The target is DFJ65_1685, a UPF0102 family protein from the Dermacoccaceae; the sequence used may represent one domain of it.

Target sequence: MDEEMTRHRRSLGAQGEEIAADYLRSLDWSLLERNWRCNEGELDMIAYDCETGAVVAVEVKTRNTAHFGRPVEHVGQDKIDRVHRLVRRWLYEQGLFAREVRVDLIGIVLVDDAVVDLEHLRDIA

The starting binder is an 87-residue minibinder: MLTPEERERAQQQEDQPPLQVLRVALEAREAGDPAFQGDPADFAVIRYLYEKGRAGEPLTPEERAALERLYDKYSPLVFEFLARRRR

The two are predicted to dock like this:
Amino acid sequence: MDEEMTRHRRSLGAQGEEIAADYLRSLDWSLLERNWRCNEGELDMIAYDCETGAVVAVEVKTRNTAHFGRPVEHVGQDKIDRVHRLVRRWLYEQGLFAREVRVDLIGIVLVDDAVVDLEHLRDIA
Amino acid sequence: MLTPEERERAQQQEDQPPLQVLRVALEAREAGDPAFQGDPADFAVIRYLYEKGRAGEPLTPEERAALERLYDKYSPLVFEFLARRRR
């Protein structure tokens, strides 16, 4: 009965988010939240960057090499502004405080389930 | 232009969010979390500052400096503690 839940084939986005989580753990960041939703939108990941003391909303973009261009291109300011508002809302809902709040972007390129590129853009807004 | 009373209320409000983070440190210590079992003098001060803030009393400049120092020291541990609970 411990197999009652069907194993799901991971989407490209879910694979990318797991890779991003492992990457952030390798930096010794604390992962506070994943796939958080509210009535105004959703956040991929929220982490604490212990080097700067920032609470960071981390947005993850993943693609395979069938398409050219960097995964991190085309992130508009309106999206960045909304992510900033959402992470501050998350802090409020948790009863928490951070001296700094930041938005980062992680772009990942997967080829045949192997990571061939990972780009971490810090403080994109 | 803020009156003296308005400035005091504004400062008290600014003190509350970091005190809430330090409240989590107190809770983690009481729960026995190993990362929070050292430095008993720190936790005596954290408890004092938290209780003073809860009573609505303004912190002195020296107490506010202690709040900032303790927040900087313990906030990384608090966020790691919270991350462990969410796994």

The target site comprises strand residues Ser30, Leu31, Leu32, Glu33, Tyr48 and Val55, helix residues Trp90 and Gln94, and loop residues Gly95, Leu96, Phe97 and Arg99. The binder's first helix meets the loop, while its third reaches across both loop and strands. All structures and outcomes here are computed by a predictive model, and none is measured. Each variant is compared with the parent sequence, the best design up to that point. Changes are always to the binder, and the residues they contact belong to the target.

The first variant is Arg23Asn + Tyr71Lys. Arg23, in the first helix, grazes Gly95; Tyr71, in the third, lies against Phe97 and Arg99 and hydrogen bonds to the Phe97 backbone. Predicted binding is greatly reduced, and no reliable complex emerges. Lysine may be unwelcome beside the positive Arg99, although the two changes cannot be separated.

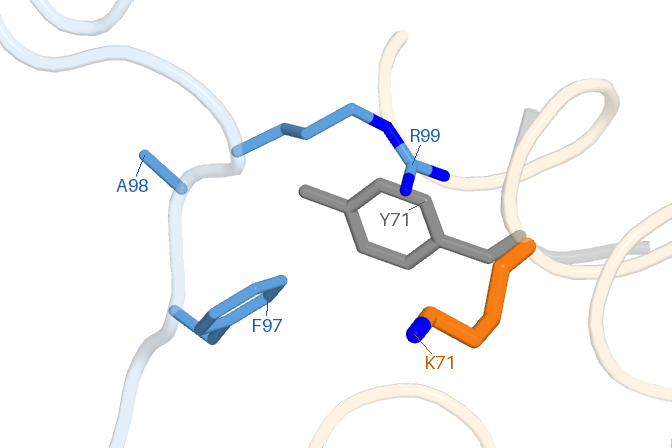
Tyr71Lys overlaid on the parent's pose near Phe97, Ala98 and Arg99, with the old side chain gray, the new one orange and target residues blue. Each close-up shows one of several predicted models, with close polar atoms joined by dashes; only those that persist from model to model count as bonds in the text.

In Pro18Lys + Glu80Arg, the first-helix proline rests on Phe97 and the third-helix glutamate hydrogen bonds to Ser30. Predicted binding is essentially unchanged, so the parent sequence stays. Lys18 still packs against Phe97 but brings a positive charge near Arg99, and Arg80 exchanges the hydrogen bond for a salt bridge with Asp28. Gains and losses may roughly cancel.

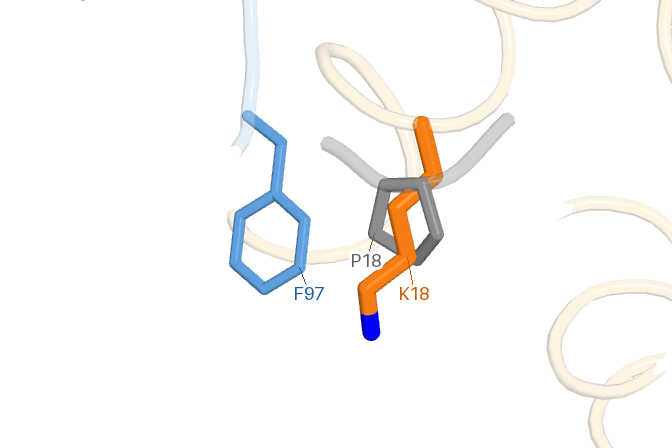
Pro18Lys beside the target's Phe97.

Glu80Asp + Ala83Gln alters two third-helix residues at Ser30, the glutamate hydrogen bonded to it and the alanine packed against it. The pair reduces predicted binding. The shorter Asp80 hardly reaches Ser30. Gln83 contacts Ser30 and Leu31 and hydrogen bonds to the Leu31 backbone, but the binder's Arg86 no longer packs on Leu32, suggesting that the larger residue is accommodated at a neighbour's expense.

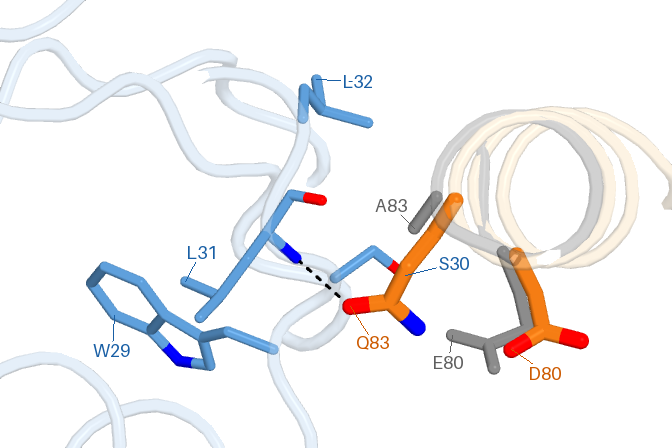
Ala83Gln and Glu80Asp with target residues Trp29, Ser30, Leu31 and Leu32.

Phe79Tyr + Arg86Lys also concerns the third helix. Phe79 sits on Leu32, Tyr48 and Val55. Arg86 packs on Leu32, hydrogen bonds to its backbone and to Gln94, and forms a salt bridge with Glu33. Here predicted binding is reduced. Tyr79 keeps its packing and adds a hydrogen bond to the Phe97 backbone, whereas Lys86 retains only the salt bridge. The likelier cost is the loss of arginine's guanidinium group, which can engage several partners at once.

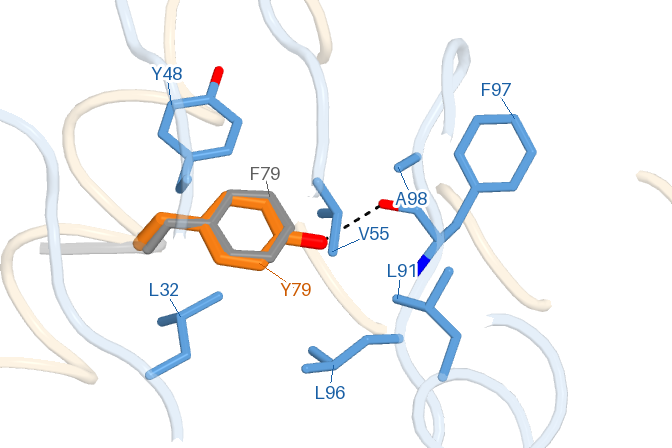
Phe79Tyr among target residues including Leu32, Tyr48, Val55 and Phe97.

Glu80Asp + Ala83Val again changes the two residues touching Ser30. Predicted binding is sharply reduced, leaving no dependable pose. Since Asp80 also accompanied Gln83, valine appears less well tolerated than glutamine here, perhaps because its branched side chain crowds the strand and suits a helix poorly.

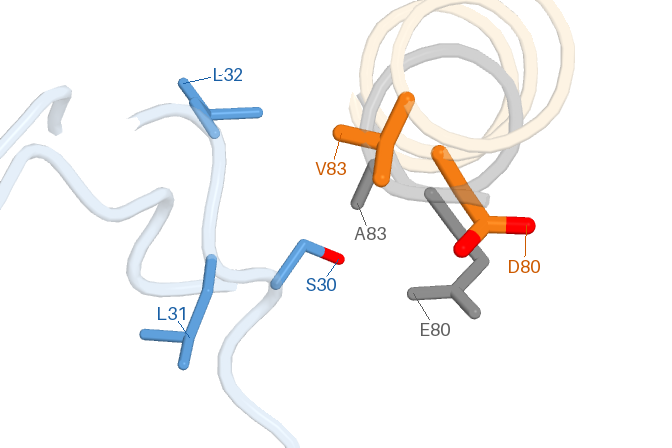
Ala83Val and Glu80Asp facing Ser30, Leu31 and Leu32 of the target.

Asp72Glu + Ala83Tyr lengthens the third-helix acid that pairs with Arg99 and puts a ring in place of the methyl group against Ser30. The result is greatly reduced predicted binding, with the binder's placement uncertain. Tyrosine may be too large for its space, but the longer acid could also contribute.

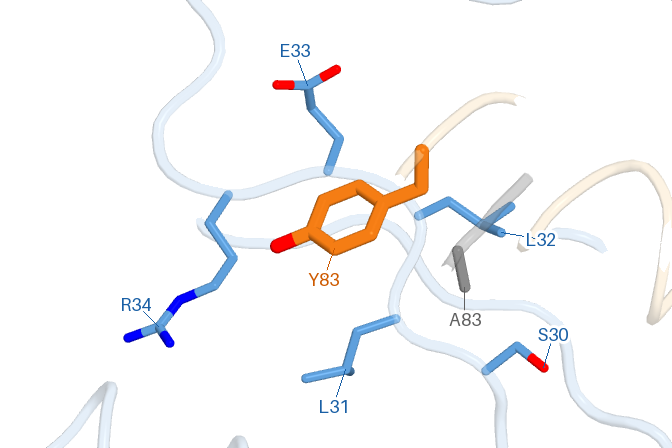
Ala83Tyr alongside the target segment from Ser30 to Arg34.

In Ser75Tyr + Ala83Glu, the third-helix serine only brushes Tyr48, and the alanine is again the one on Ser30. Predicted binding is much reduced, and the complex cannot be modelled with confidence. Both changes add bulk where small residues face the target, so either might keep the helix from settling.

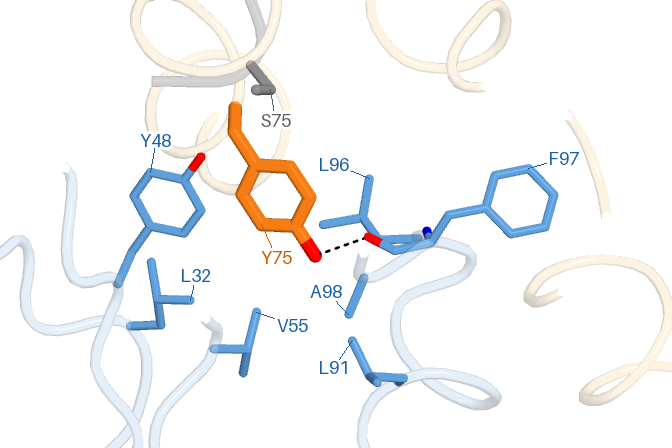
Ser75Tyr near target residues including Leu32, Tyr48, Val55 and Phe97.

Val21Ile + Arg86Gln changes a first-helix valine lying on Phe97 and the arginine that links Leu32, Glu33 and Gln94. Predicted binding is reduced. Ile21 packs on Leu96 instead, and Gln86 keeps only a glancing contact with Leu32. A new salt bridge between the binder's Glu14 and the target's Arg88 does not compensate. As with lysine, losing the arginine's network is a plausible cause.

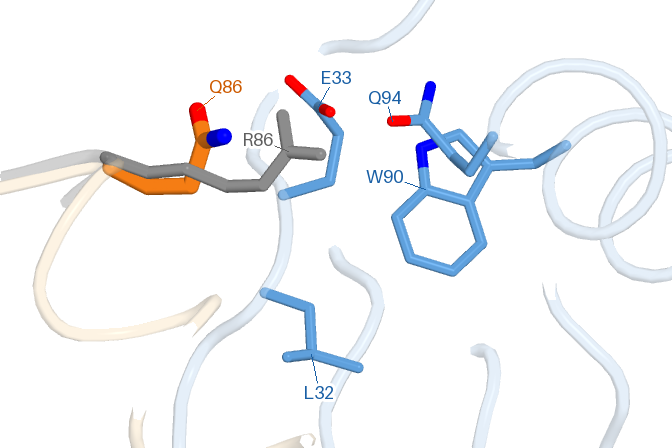
Arg86Gln with the target's Leu32, Glu33, Trp90 and Gln94.

Tyr71Phe + Ala83Leu removes the hydroxyl from the tyrosine that hydrogen bonds to the Phe97 backbone and enlarges the alanine on Ser30. This variant shows strongly reduced predicted binding and no trustworthy pose. The missing hydroxyl could matter, but every enlargement of residue 83 so far has accompanied a loss, which points toward the leucine.

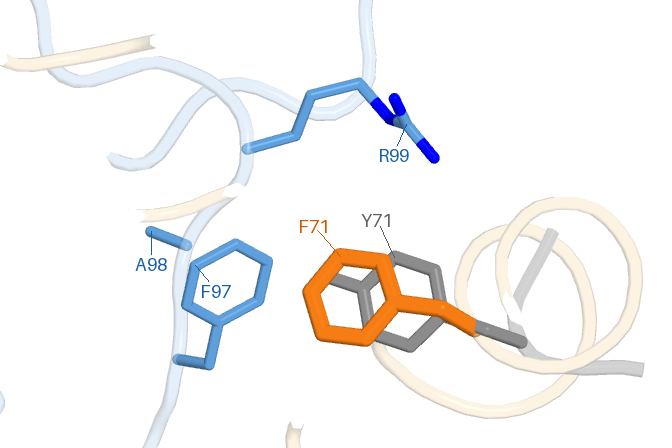
Tyr71Phe next to Phe97, Ala98 and Arg99 of the target.

Pro18Lys + Ser75Ala replaces the proline on Phe97 and the serine at the edge of Tyr48. Predicted binding is improved, and this variant becomes the parent sequence. Lys18 packs on Phe97, still close to the like charge of Arg99; Ala75 touches Tyr48 only lightly; and the binder's Val21 gains contact with Leu96. Lys18 brought no net gain in its earlier pairing, so alanine may be helping by favoring the helix and removing a hydroxyl from a largely nonpolar surface, though it is not tested alone.

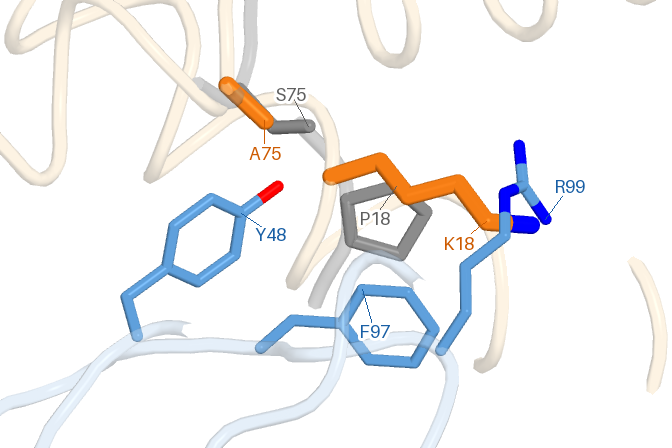
Pro18Lys and Ser75Ala with target residues Tyr48, Phe97 and Arg99.

Ala75Lys + Phe79Met changes the alanine bordering Tyr48 and the ring seated on Leu32, Tyr48 and Val55. Predicted binding is greatly reduced, and no convincing pose remains. Lysine would bring bulk and charge to a tight spot, while flexible methionine may cover the hydrophobic patch less well than a flat ring.

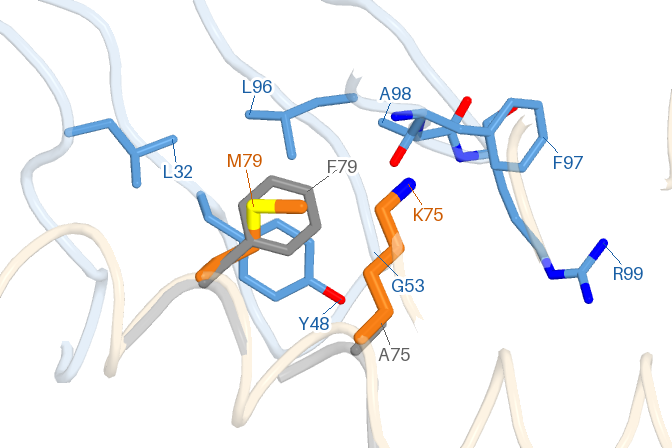
Phe79Met and Ala75Lys overlaid on the parent's pose near Leu32, Tyr48, Phe97 and Arg99.

In Gln20Asn + Ala83Trp, the first-helix glutamine just reaches Gly95 and the alanine lies against Ser30. A large reduction in predicted binding follows, without a reliable structure for the complex. Tryptophan is the likelier cause, given how the other replacements of Ala83 have fared.

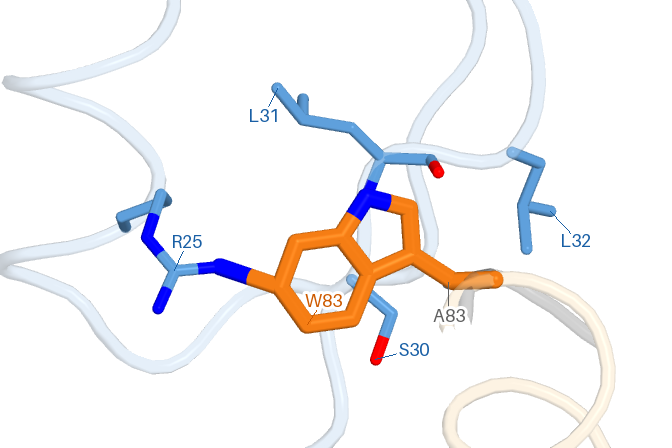
Ala83Trp near the target's Arg25, Ser30, Leu31 and Leu32.

Lys18Gln + Asp72Glu alters the lysine lying on Phe97 near Arg99 and the aspartate paired with that arginine. Predicted binding is greatly reduced. Glu72 preserves the salt bridge, but Gln18 merely skims Phe97 and Arg99, and the binder's Val21 loses Leu96. Looser packing on the loop may outweigh relief of the charge repulsion, although these modest shifts do not fully explain so large a loss.

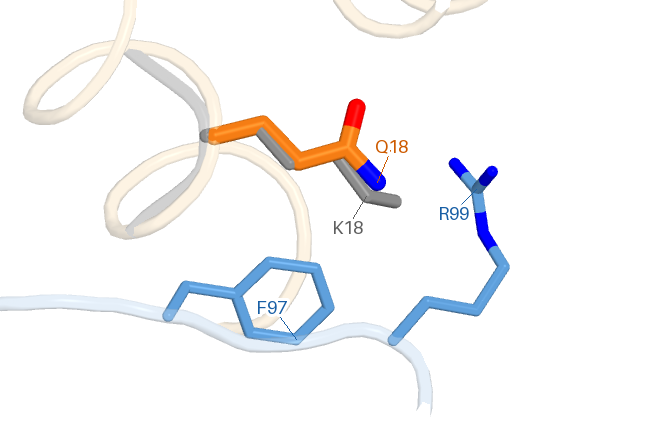
Lys18Gln beside target residues Phe97 and Arg99.

Phe79Leu + Leu82Ile changes the ring on Leu32, Tyr48 and Val55 together with the third-helix leucine that contacts Leu96. Predicted binding is again much reduced, and the pose is uncertain. Both residues remain hydrophobic, so shape probably matters: leucine offers less surface than phenylalanine, and isoleucine branches closer to the backbone than leucine.

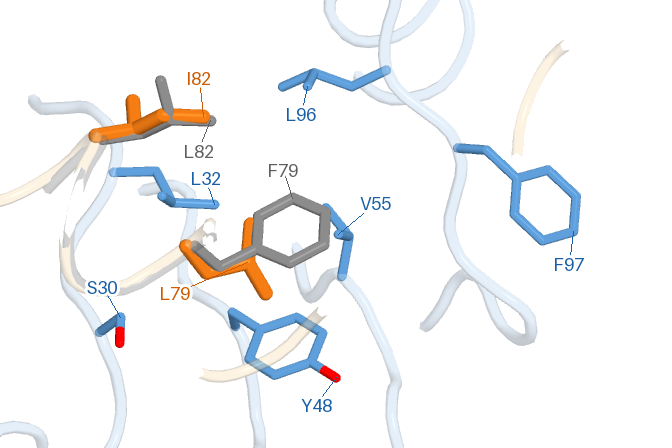
Phe79Leu and Leu82Ile overlaid on the parent's pose near Leu32, Tyr48, Val55 and Leu96.

Lys18Phe + Ala75Leu places larger hydrophobic residues at the positions touching Phe97 and Tyr48, respectively. The changes greatly reduce predicted binding and give no credible complex. Leucine joins tyrosine and lysine as bulky residues at position 75 that accompany a large loss, consistent with limited room, though Phe18 may share responsibility.

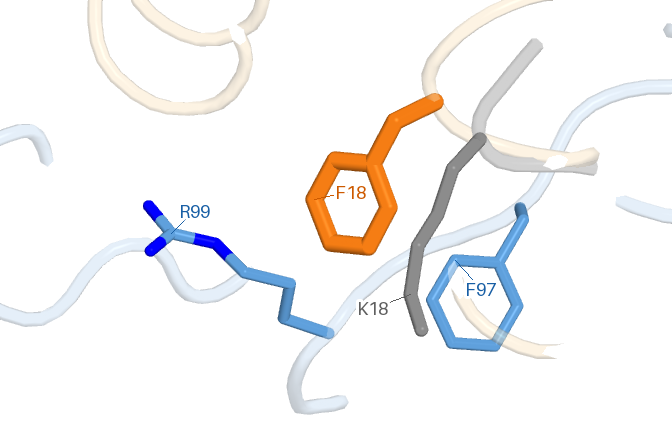
Lys18Phe with the target's Phe97 and Arg99.

Phe36Ala + Glu80Arg combines a loop phenylalanine that has no persistent target contact with the glutamate hydrogen bonded to Ser30. Predicted binding is improved, and both changes enter the parent sequence. Ala36 likewise makes no steady contact, while Arg80 forms a salt bridge with Asp28. That pairing may help, but it also appeared in an earlier variant with no net gain, so an indirect effect of the loop change is possible.

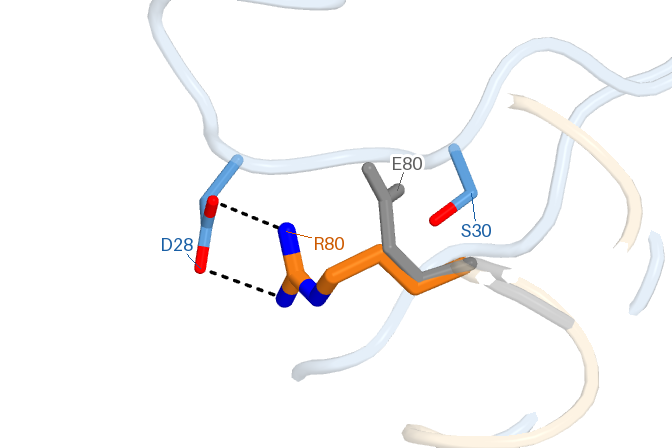
Glu80Arg near target residues Asp28 and Ser30.

Gln20Asn + Tyr71Val shortens the glutamine grazing Gly95 and replaces the tyrosine that packs on Phe97 and Arg99 and hydrogen bonds to the Phe97 backbone. Predicted binding is improved, and the pair is carried forward. Asn20 hydrogen bonds to the Gly95 backbone, and Val71 still packs on Phe97. The binder's Pro17 gains contact with Leu96, while Val21 and Leu82 lose it and Arg80 loses its salt bridge. The binder seems to settle slightly differently on the loop, and neither change can be credited alone. The tyrosine's hydrogen bond is evidently dispensable in this setting, and the earlier loss with Asn20 more likely reflects its partner, Trp83.

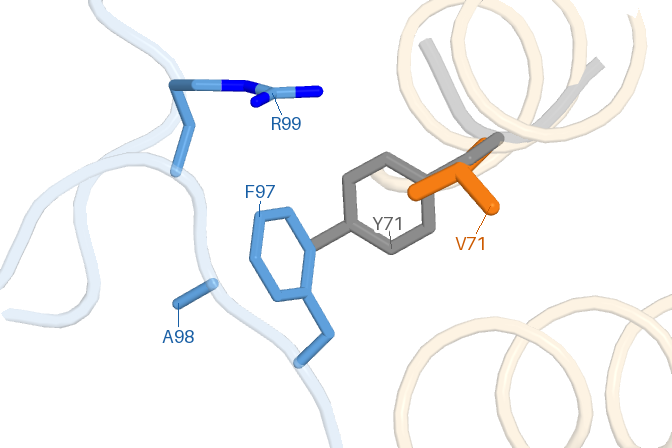
Tyr71Val beside Phe97, Ala98 and Arg99 of the target.

This last variant is the best overall. It carries Pro18Lys + Gln20Asn + Phe36Ala + Tyr71Val + Ser75Ala + Glu80Arg, has a confidently modelled interface, and shows greatly improved predicted binding relative to the start.

Final sequence: MLTPEERERAQQQEDQPKLNVLRVALEAREAGDPAAQGDPADFAVIRYLYEKGRAGEPLTPEERAALERLVDKYAPLVFRFLARRRR

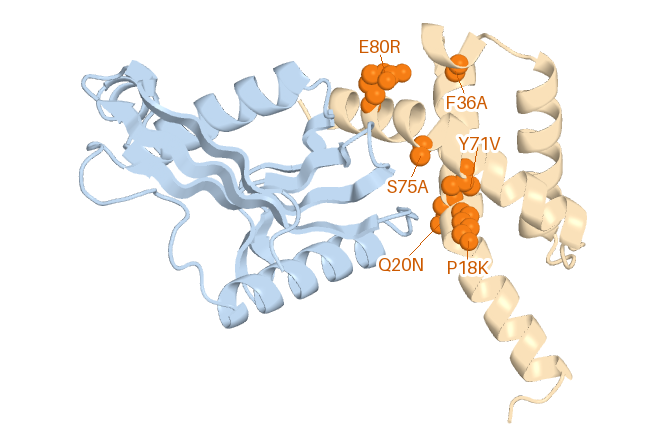
The final complex, with the target pale blue, the binder pale orange and side chains that differ from the start shown as orange spheres.

The predictions favor a binder that covers two neighbouring hydrophobic surfaces. On the target's loop, Phe97 is met by the binder's Pro17, Val21, Val71 and Lys18, with Pro17 also covering Leu96. On the strands, an aromatic residue at binder position 79 spans Leu32, Tyr48 and Val55, supported by Pro76 on Tyr48. Around these surfaces, the favored polar residues are arginine at 86 for Leu32, Glu33 and Gln94, asparagine at 20 for the Gly95 backbone, and the acids Glu68 and Asp72 for Arg99. Arginine at 80 is accepted, though its salt bridge does not persist.

The predictions also favor keeping positions 75 and 83 small, with alanine at both. They disfavor bulk at either position, aliphatic replacements for Phe79, substitution of Arg86, lengthening of Asp72 and a positive charge at 71. Because all changes come in pairs, these preferences are inferences, best supported at positions 75 and 83, where several different enlargements accompany reduced predicted binding.